# A nanobody against a CopZ zinc binding domain-containing protein

The target is a CopZ zinc binding domain-containing protein from Bacillales.

Target sequence: MKIITLKSMLKPSVLDSLNPSLTHYFYSTKDCDVVYFDTEKKLYLKSEVKVSVHQKDDSSTVPVCYCFSWTKEKIKKYEEQELSPKPLEHIRVNVKADRCGCEVNNPQGSCCMGYVTKYIKSF

Starting nanobody, numbered sequentially along the chain: QVQLQESGGGLVQAGGSLRLTCALSERTSSIDVVGWFRQPPGKEREFVASLFWRNGGTHYTDSVKGRFTISRDNAENTLYLQMNSLKTEDTAVYYCAALRVVRTSRPTLEDYWGQGTQVTVSS

Structure prediction before any mutation:
């Protein structure tokens, strides 16, 4: 994952321990507090990240699309009540318009569309 | 305990290709990340490429992007590094490595390393 994601997501209190020359990984496993680790075994826990990480927190109010502020709760509401804009259409249009800042807004540093698609299909 | 064994190194002319192989001693349920590192003559060991074992996600250092490809064979429990368009600066001992998050109340990382295989690129 890109170093800009770590610089953007980590709390200022831990930035002085970041080694920007190392490779960093996002650890998605739910039952573990580890969010990032590097190739020299430095760990970063969810308590050291500026935002709630949706892979670690099942709350329906945590964003699953951070760039455009879609939570599970909001997605479910819009799908069930047939509100506009439709969640996936809104995300897709804005990604095509190059408005997405996933690298600096999403703790995973990547596009949310796959997760949101899977979540909507689970209804 | 994971044991790793590299093979496929050797002498090759610049512009040539090599394929490195890493055999892992056990199935990947305990391994989170696998990858390749290299140690050029007189330099510290540096990251080359990595792969998330469970989802296949890959990362590369900038100097090898487009030339090197990391991949795996799940049936053979094997990691590969295909090296194309080799340059003299790619000369190094190449190491296969695996990383595992130890999931306890105080998580740690464990790393496992092969013995290395020499790659020499002649002009």
């Amino acid at each position: 994952m890109k170093i800009i994601t770590l610089k953007s997501m980590l709390k200022p209190s831990v930035l002085d321990s970041l080694n920007p020359s190392l490779t960093h990984y996002f650890y998605s496993t739910k039952d573990c507090d580890v969010v990032y680790f590097d190739t020299e075994k430095k760990l970063y826990l969810k308590s050291e990240v500026k935002v709630s990480v949706h892979q670690k927190d099942d709350s329906s109010t945590v964003p699953v699309c951070y760039c455009f502020s879609w939570t599970k709760e909001k997605i479910k509401k819009y799908e069930e009540q047939e509100l506009s804009p439709k969640p996936l259409e809104h995300i897709r249009v804005n990604v095509k318009a190059d408005r997405c800042g996933c690298e600096v807004n999403n703790p995973q540093g990547s596009c949310c569309m796959g997760y949101v698609t899977k979540y909507i299909k689970s209804f | 305990q994971v044991q790793l064994q590299e093979s496929g190194g050797g002498l090759v002319q610049a512009g040539g290709s090599l394929r490195l192989t890493c055999a892992l001693s056990e199935r990947t349920s305990s391994i989170d990340v696998v990858g390749w590192f290299r140690q050029p003559p007189g330099k510290e060991r540096e990251f080359v490429a990595s792969l998330f074992w469970r989802n296949g996600g890959t990362h590369y250092t900038d100097s090898v992007k487009g030339r090197f490809t990391i991949s795996r064979d799940n049936a053979e429990n094997t990691l590969y590094l295909q090296m194309n368009s080799l340059k003299t600066e790619d000369t190094a001992v190449y190491y296969c490595a695996a990383l595992r998050v130890v999931r306890t109340s105080r998580p740690t990382l464990e790393d496992y390393w092969g013995q290395g295989t020499q790659v020499t690129v002649s002009s």

All structures and binding outcomes here are computed predictions, not measurements.

## CDR3 positions 101 and 99

With the starting design as the baseline, V101I raises predicted affinity for the target. The starting nanobody has no reliable modelled placement, whereas Ile101, in CDR3, rests against target Tyr27, Val34 and Phe37. A branched hydrocarbon plausibly suits this nonpolar patch, but without earlier contacts to compare, the source of the gain is unclear. Ile101 is carried forward.

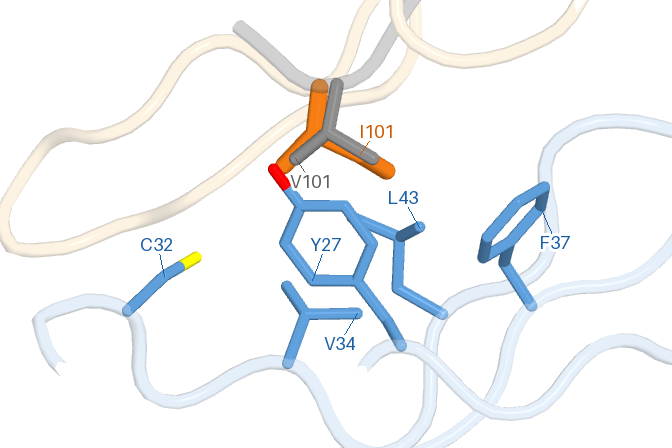
V101I near target Tyr27, Val34 and Phe37, with the old side chain gray, the new one orange and target residues blue. Here and below, any dashes link polar atoms that lie close in one sampled model; some don't hold up in repeat predictions, and the text doesn't count them.

Computed against the best design so far, S30G with L99Y is positive for binding. Position 30, in CDR1, makes no lasting target contact as either residue. Leu99 only grazes target Phe37, while Tyr99 lies against target Thr39 and hydrogen-bonds to its backbone. That bond is a plausible source of the gain, although the glycine could also matter by changing loop flexibility. Both substitutions are kept.

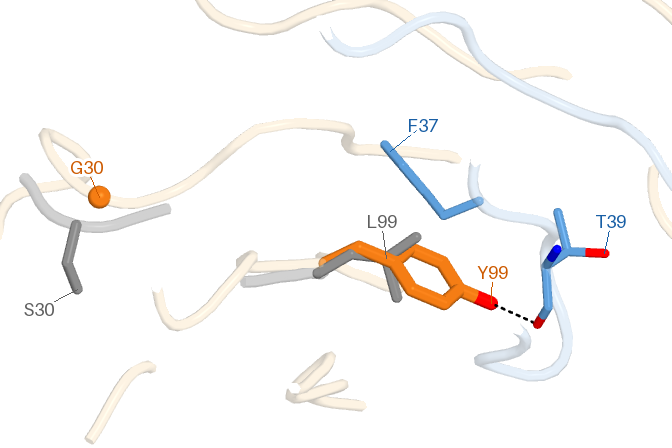
L99Y and S30G, with target Phe37 and Thr39.

For the binder carrying Y99R, predicted association is strongly disfavored relative to the best design so far. Tyr99 offers target Thr39 both packing and a hydrogen bond; with arginine, the binder cannot be placed with confidence. Arginine also donates hydrogen bonds, so tyrosine's rigid, uncharged ring may be what suits this site. Tyr99 stays.

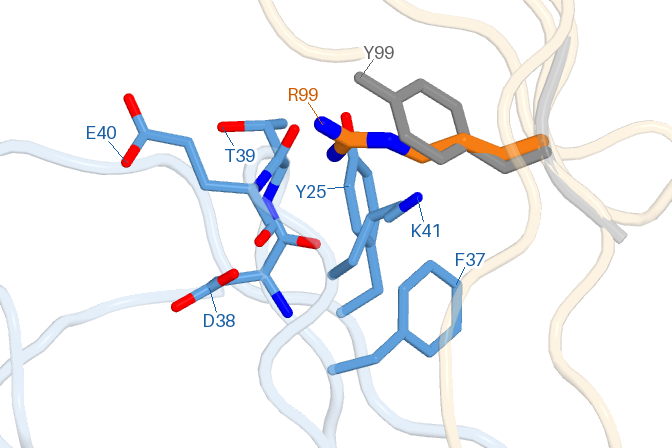
Y99R laid onto the earlier design's pose, near target Phe37, Asp38 and Thr39.

## CDR1 and CDR2 at target Tyr25

Once V33Y and R54Y are introduced, the nanobody is predicted to become a weaker binder. Val33, in CDR1, sits against target Tyr25 and Phe37, while Arg54, in CDR2, only brushes target Thr29. The variant has no dependable binding geometry. Tyrosine may be too bulky for the valine's place, but the two effects cannot be separated, and neither substitution is kept.

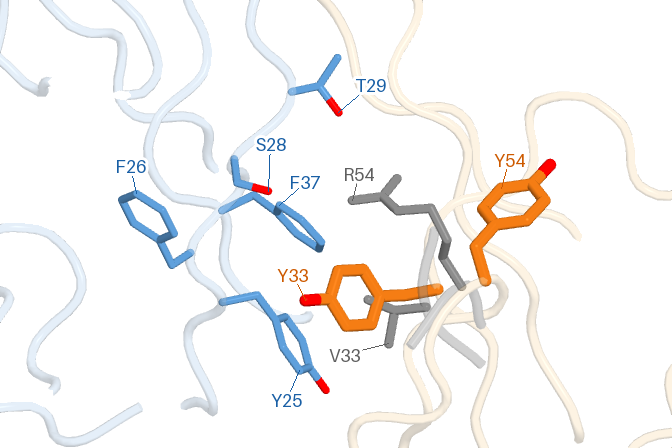
V33Y and R54Y, with target Tyr25, Thr29 and Phe37.

With the best design so far as the baseline, F52R sharply lowers predicted affinity. Phe52, in CDR2, packs against target Tyr25, and the arginine variant finds no convincing position on the target. A flexible, charged side chain is probably a poor replacement for a ring on this aromatic surface. The substitution is dropped.

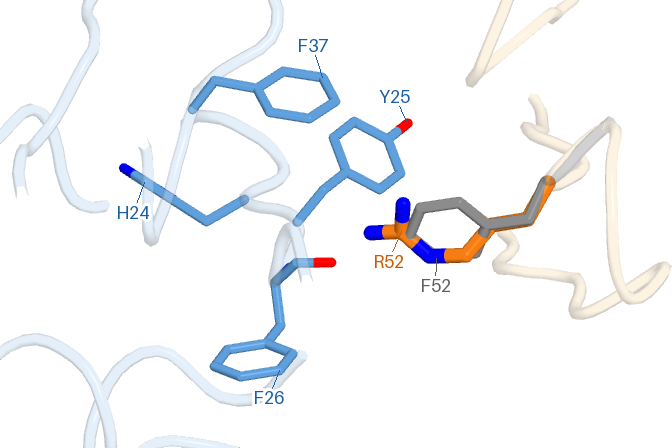
F52R laid onto the earlier design's pose, near target Tyr25, Phe26 and Phe37.

The computed outcome of V33S, against the best design so far, is strongly negative for binding. Val33 presents a nonpolar surface to target Tyr25 and Phe37; with the smaller, polar serine, the binder's placement becomes uncertain. Together with the earlier tyrosine variant, this suggests that position 33 needs a compact hydrophobic side chain. Valine remains.

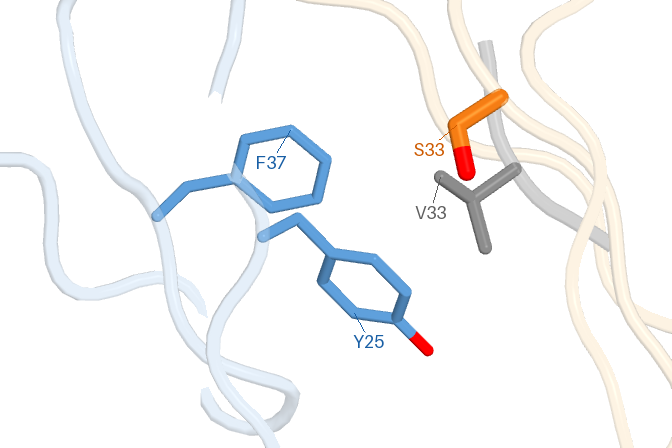
V33S beside target Tyr25 and Phe37.

## Around target Tyr27 and Phe37

For the binder carrying D32T and I101T, modelled association is heavily disfavored relative to the best design so far. Beforehand, Asp32 lies against target Tyr27, and Ile101 against target Tyr27, Val34 and Phe37. Afterward, no contacts can be assigned reliably. Threonine keeps isoleucine's branching but brings a hydroxyl to a nonpolar patch, a possible cost alongside the loss of Asp32. Both substitutions are discarded.

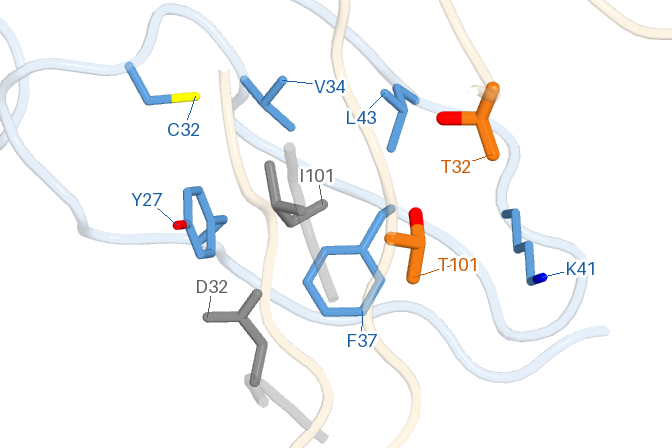
I101T and D32T, with target Tyr27, Val34 and Phe37.

Once D32I and F52G are introduced, the nanobody is expected to bind far more weakly. Asp32 and Phe52 meet target Tyr27 and Tyr25, respectively, and replacing them leaves no trustworthy model of the complex. Glycine removes the ring altogether and may loosen CDR2, though Ile32 could share the blame. Neither is carried forward.

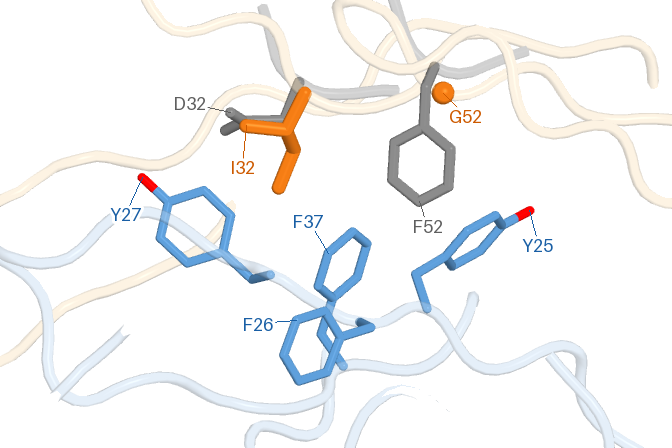
D32I and F52G, with target Tyr25, Phe26 and Tyr27.

Relative to the best design so far, F52V with L109F lowers predicted affinity. Phe52 contacts target Tyr25, and Leu109, in CDR3, nestles against target Phe37 and Lys41. The variant has no well-defined placement. Both new residues are hydrophobic, so size and shape probably matter: valine may reach too little, or phenylalanine may crowd its neighbors. The pair is set aside.

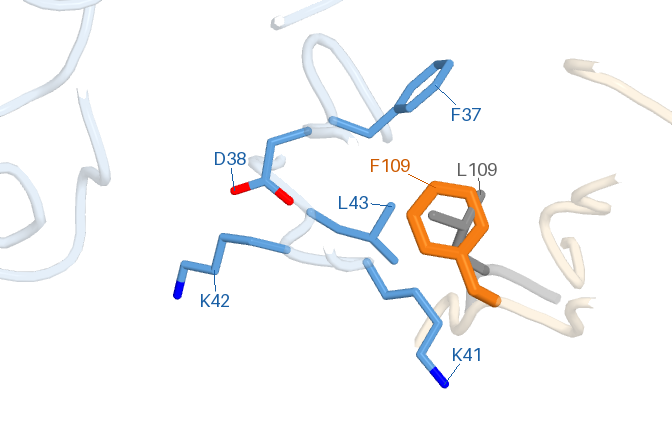
L109F near target Phe37, Lys41 and Leu43.

Computed against the best design so far, Y99S with L109D is strongly negative for binding. The contacts of Tyr99 with target Thr39, and of Leu109 with target Phe37 and Lys41, give way to an uncertain complex. Serine is probably too short to reach the Thr39 backbone, and aspartate may pay for burying its charge beside a ring, despite the nearby lysine. Either could explain the loss, and neither is kept.

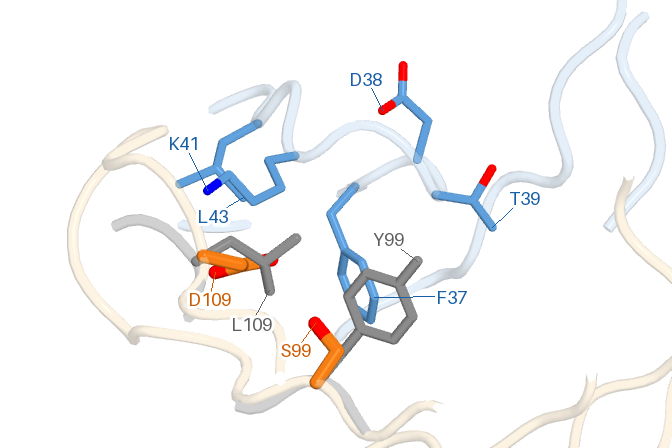
L109D and Y99S laid onto the earlier design's pose, with target Phe37, Thr39 and Lys41.

For the binder carrying R54L and I101W, predicted association is greatly disfavored relative to the best design so far. Arg54 just reaches target Thr29, whereas Ile101 fits against target Tyr27, Val34 and Phe37. The variant cannot be positioned reliably. Tryptophan may overfill that patch, although a cost from losing Arg54 is also possible. Both substitutions are dropped.

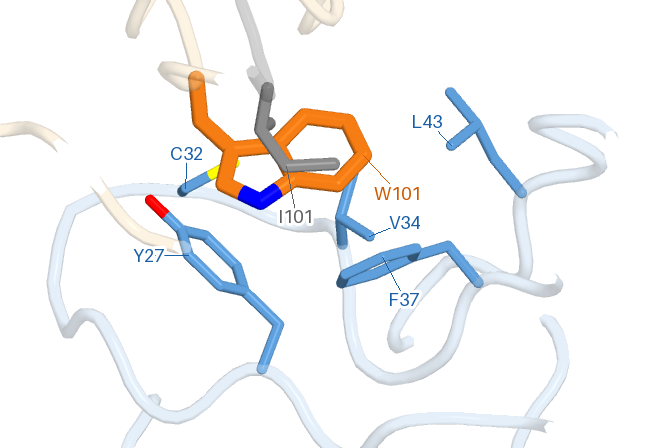
I101W beside target Tyr27, Val34 and Phe37.

Once I101V is introduced, the nanobody is predicted to bind neither more tightly nor more weakly. The restored valine touches target Tyr27, Val34 and Phe37, just as isoleucine does. With Gly30 and Tyr99 present, either side chain appears sufficient; the contacts do not explain why isoleucine helps in the starting design. The best design so far retains Ile101.

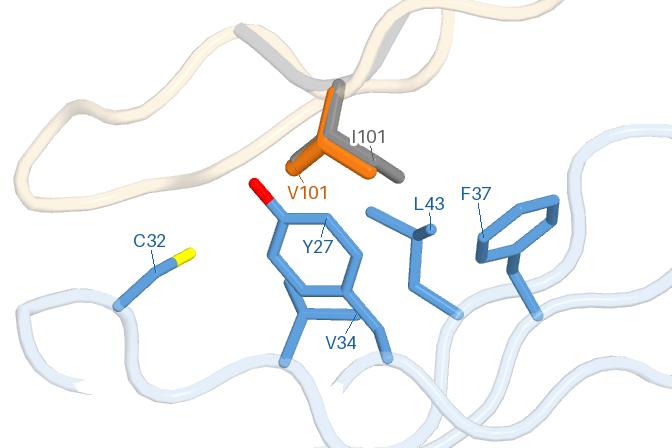
I101V beside target Tyr27, Val34 and Phe37.

With the best design so far as the baseline, I101V plus T108E leaves predicted affinity about level. Val101 again keeps isoleucine's partners, and position 108 only skims target Leu43 as either threonine or glutamate, which may be why a charge is tolerated there. Binder Pro107 loses its contact with target Leu45 at no evident net cost. This variant is not adopted.

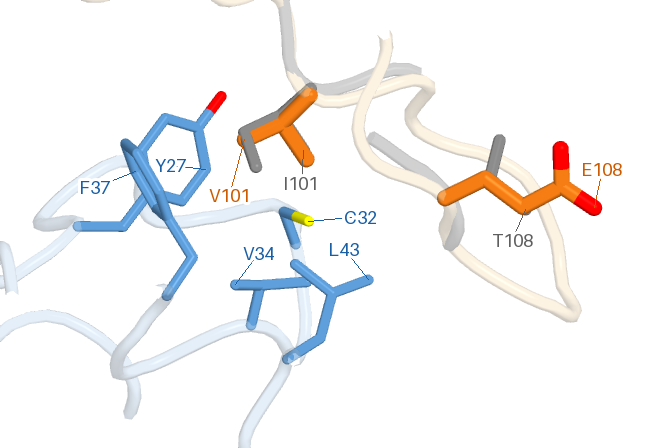
I101V and T108E, with target Tyr27, Val34, Phe37 and Leu43.

## CDR2 and the target's strands

Computed against the best design so far, F52W with N55E is strongly positive for binding. Where Phe52 meets only target Tyr25, Trp52 spreads across target Tyr25, Phe26, Tyr27 and Phe37. Position 55 has no persistent contact before or after. The broader indole ring probably covers these aromatic strand residues better, although no variant separates its effect from that of Glu55. Binder Pro107 again loses touch with target Leu45. Both substitutions are carried forward.

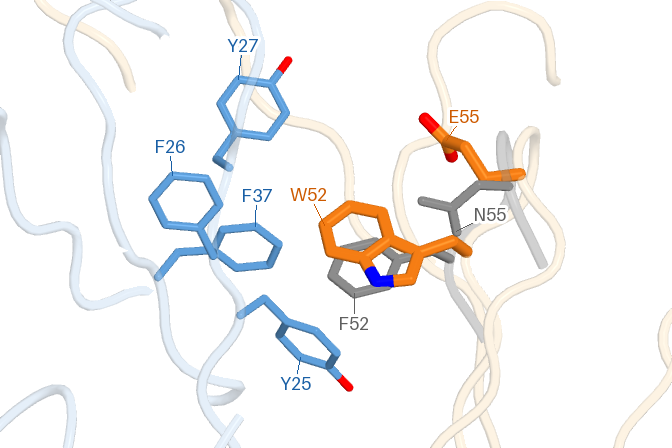
F52W and N55E, with target Tyr25, Phe26, Tyr27 and Phe37.

For the binder carrying S50E and P107Q, predicted association is strongly disfavored relative to the best design so far. Ser50 packs against and hydrogen-bonds to target Tyr25, and Pro107 rests on target Val34. With both replaced, no credible binding arrangement emerges. Glutamate may be too long and too charged for the serine's place, while glutamine may relax a CDR3 shape that proline holds. Neither is kept.

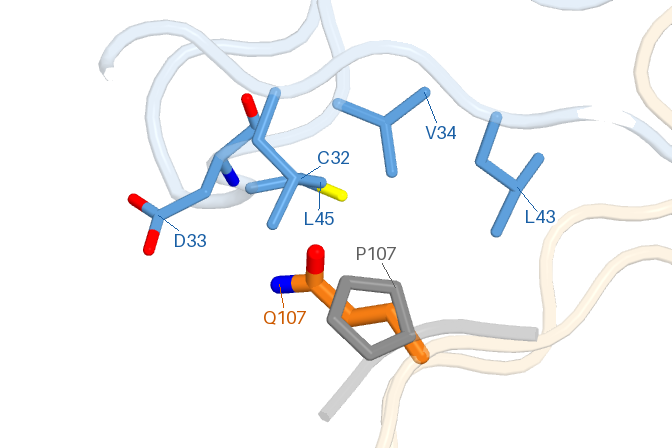
P107Q near target Val34, Leu43 and Leu45.

## The interface as a whole

The best design overall carries S30G, F52W, N55E, L99Y and V101I. It is predicted to bind far better than the start, with moderate confidence in the modelled interface.

Final sequence: QVQLQESGGGLVQAGGSLRLTCALSERTSGIDVVGWFRQPPGKEREFVASLWWREGGTHYTDSVKGRFTISRDNAENTLYLQMNSLKTEDTAVYYCAAYRIVRTSRPTLEDYWGQGTQVTVSS

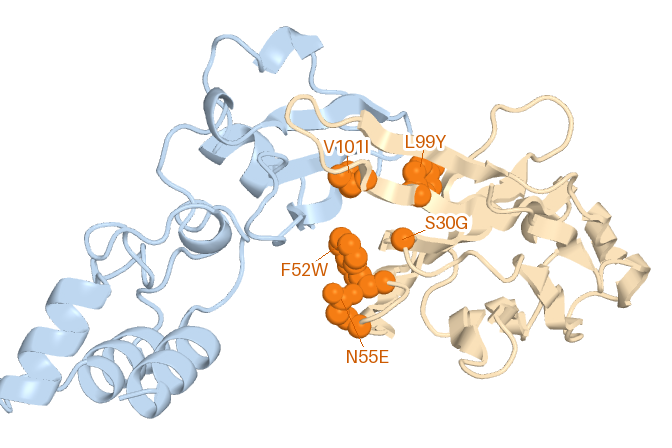
The final complex, with the target pale blue, the binder pale orange and side chains that differ from the start as orange spheres.

The predictions favor a binder that covers target Tyr25, Tyr27 and Phe37 with nonpolar side chains of suitable size. On the binder, that means a broad aromatic at 52, a compact valine at 33, isoleucine or valine at 101, and leucine at 109. Polar contacts complement this core: Ser50 hydrogen-bonds to target Tyr25, Tyr99 to the backbone of target Thr39, and Asp111 forms a salt bridge with target Lys41, though no variant tests that bridge.

The clearest things to avoid are arginine at binder positions 52 or 99 and serine at 33. Paired substitutions also suggest caution with bulky rings at 33, 101 or 109, polar residues at 101 or 109, small residues at 52 or 99, and replacement of Asp32, Ser50, Arg54 or Pro107.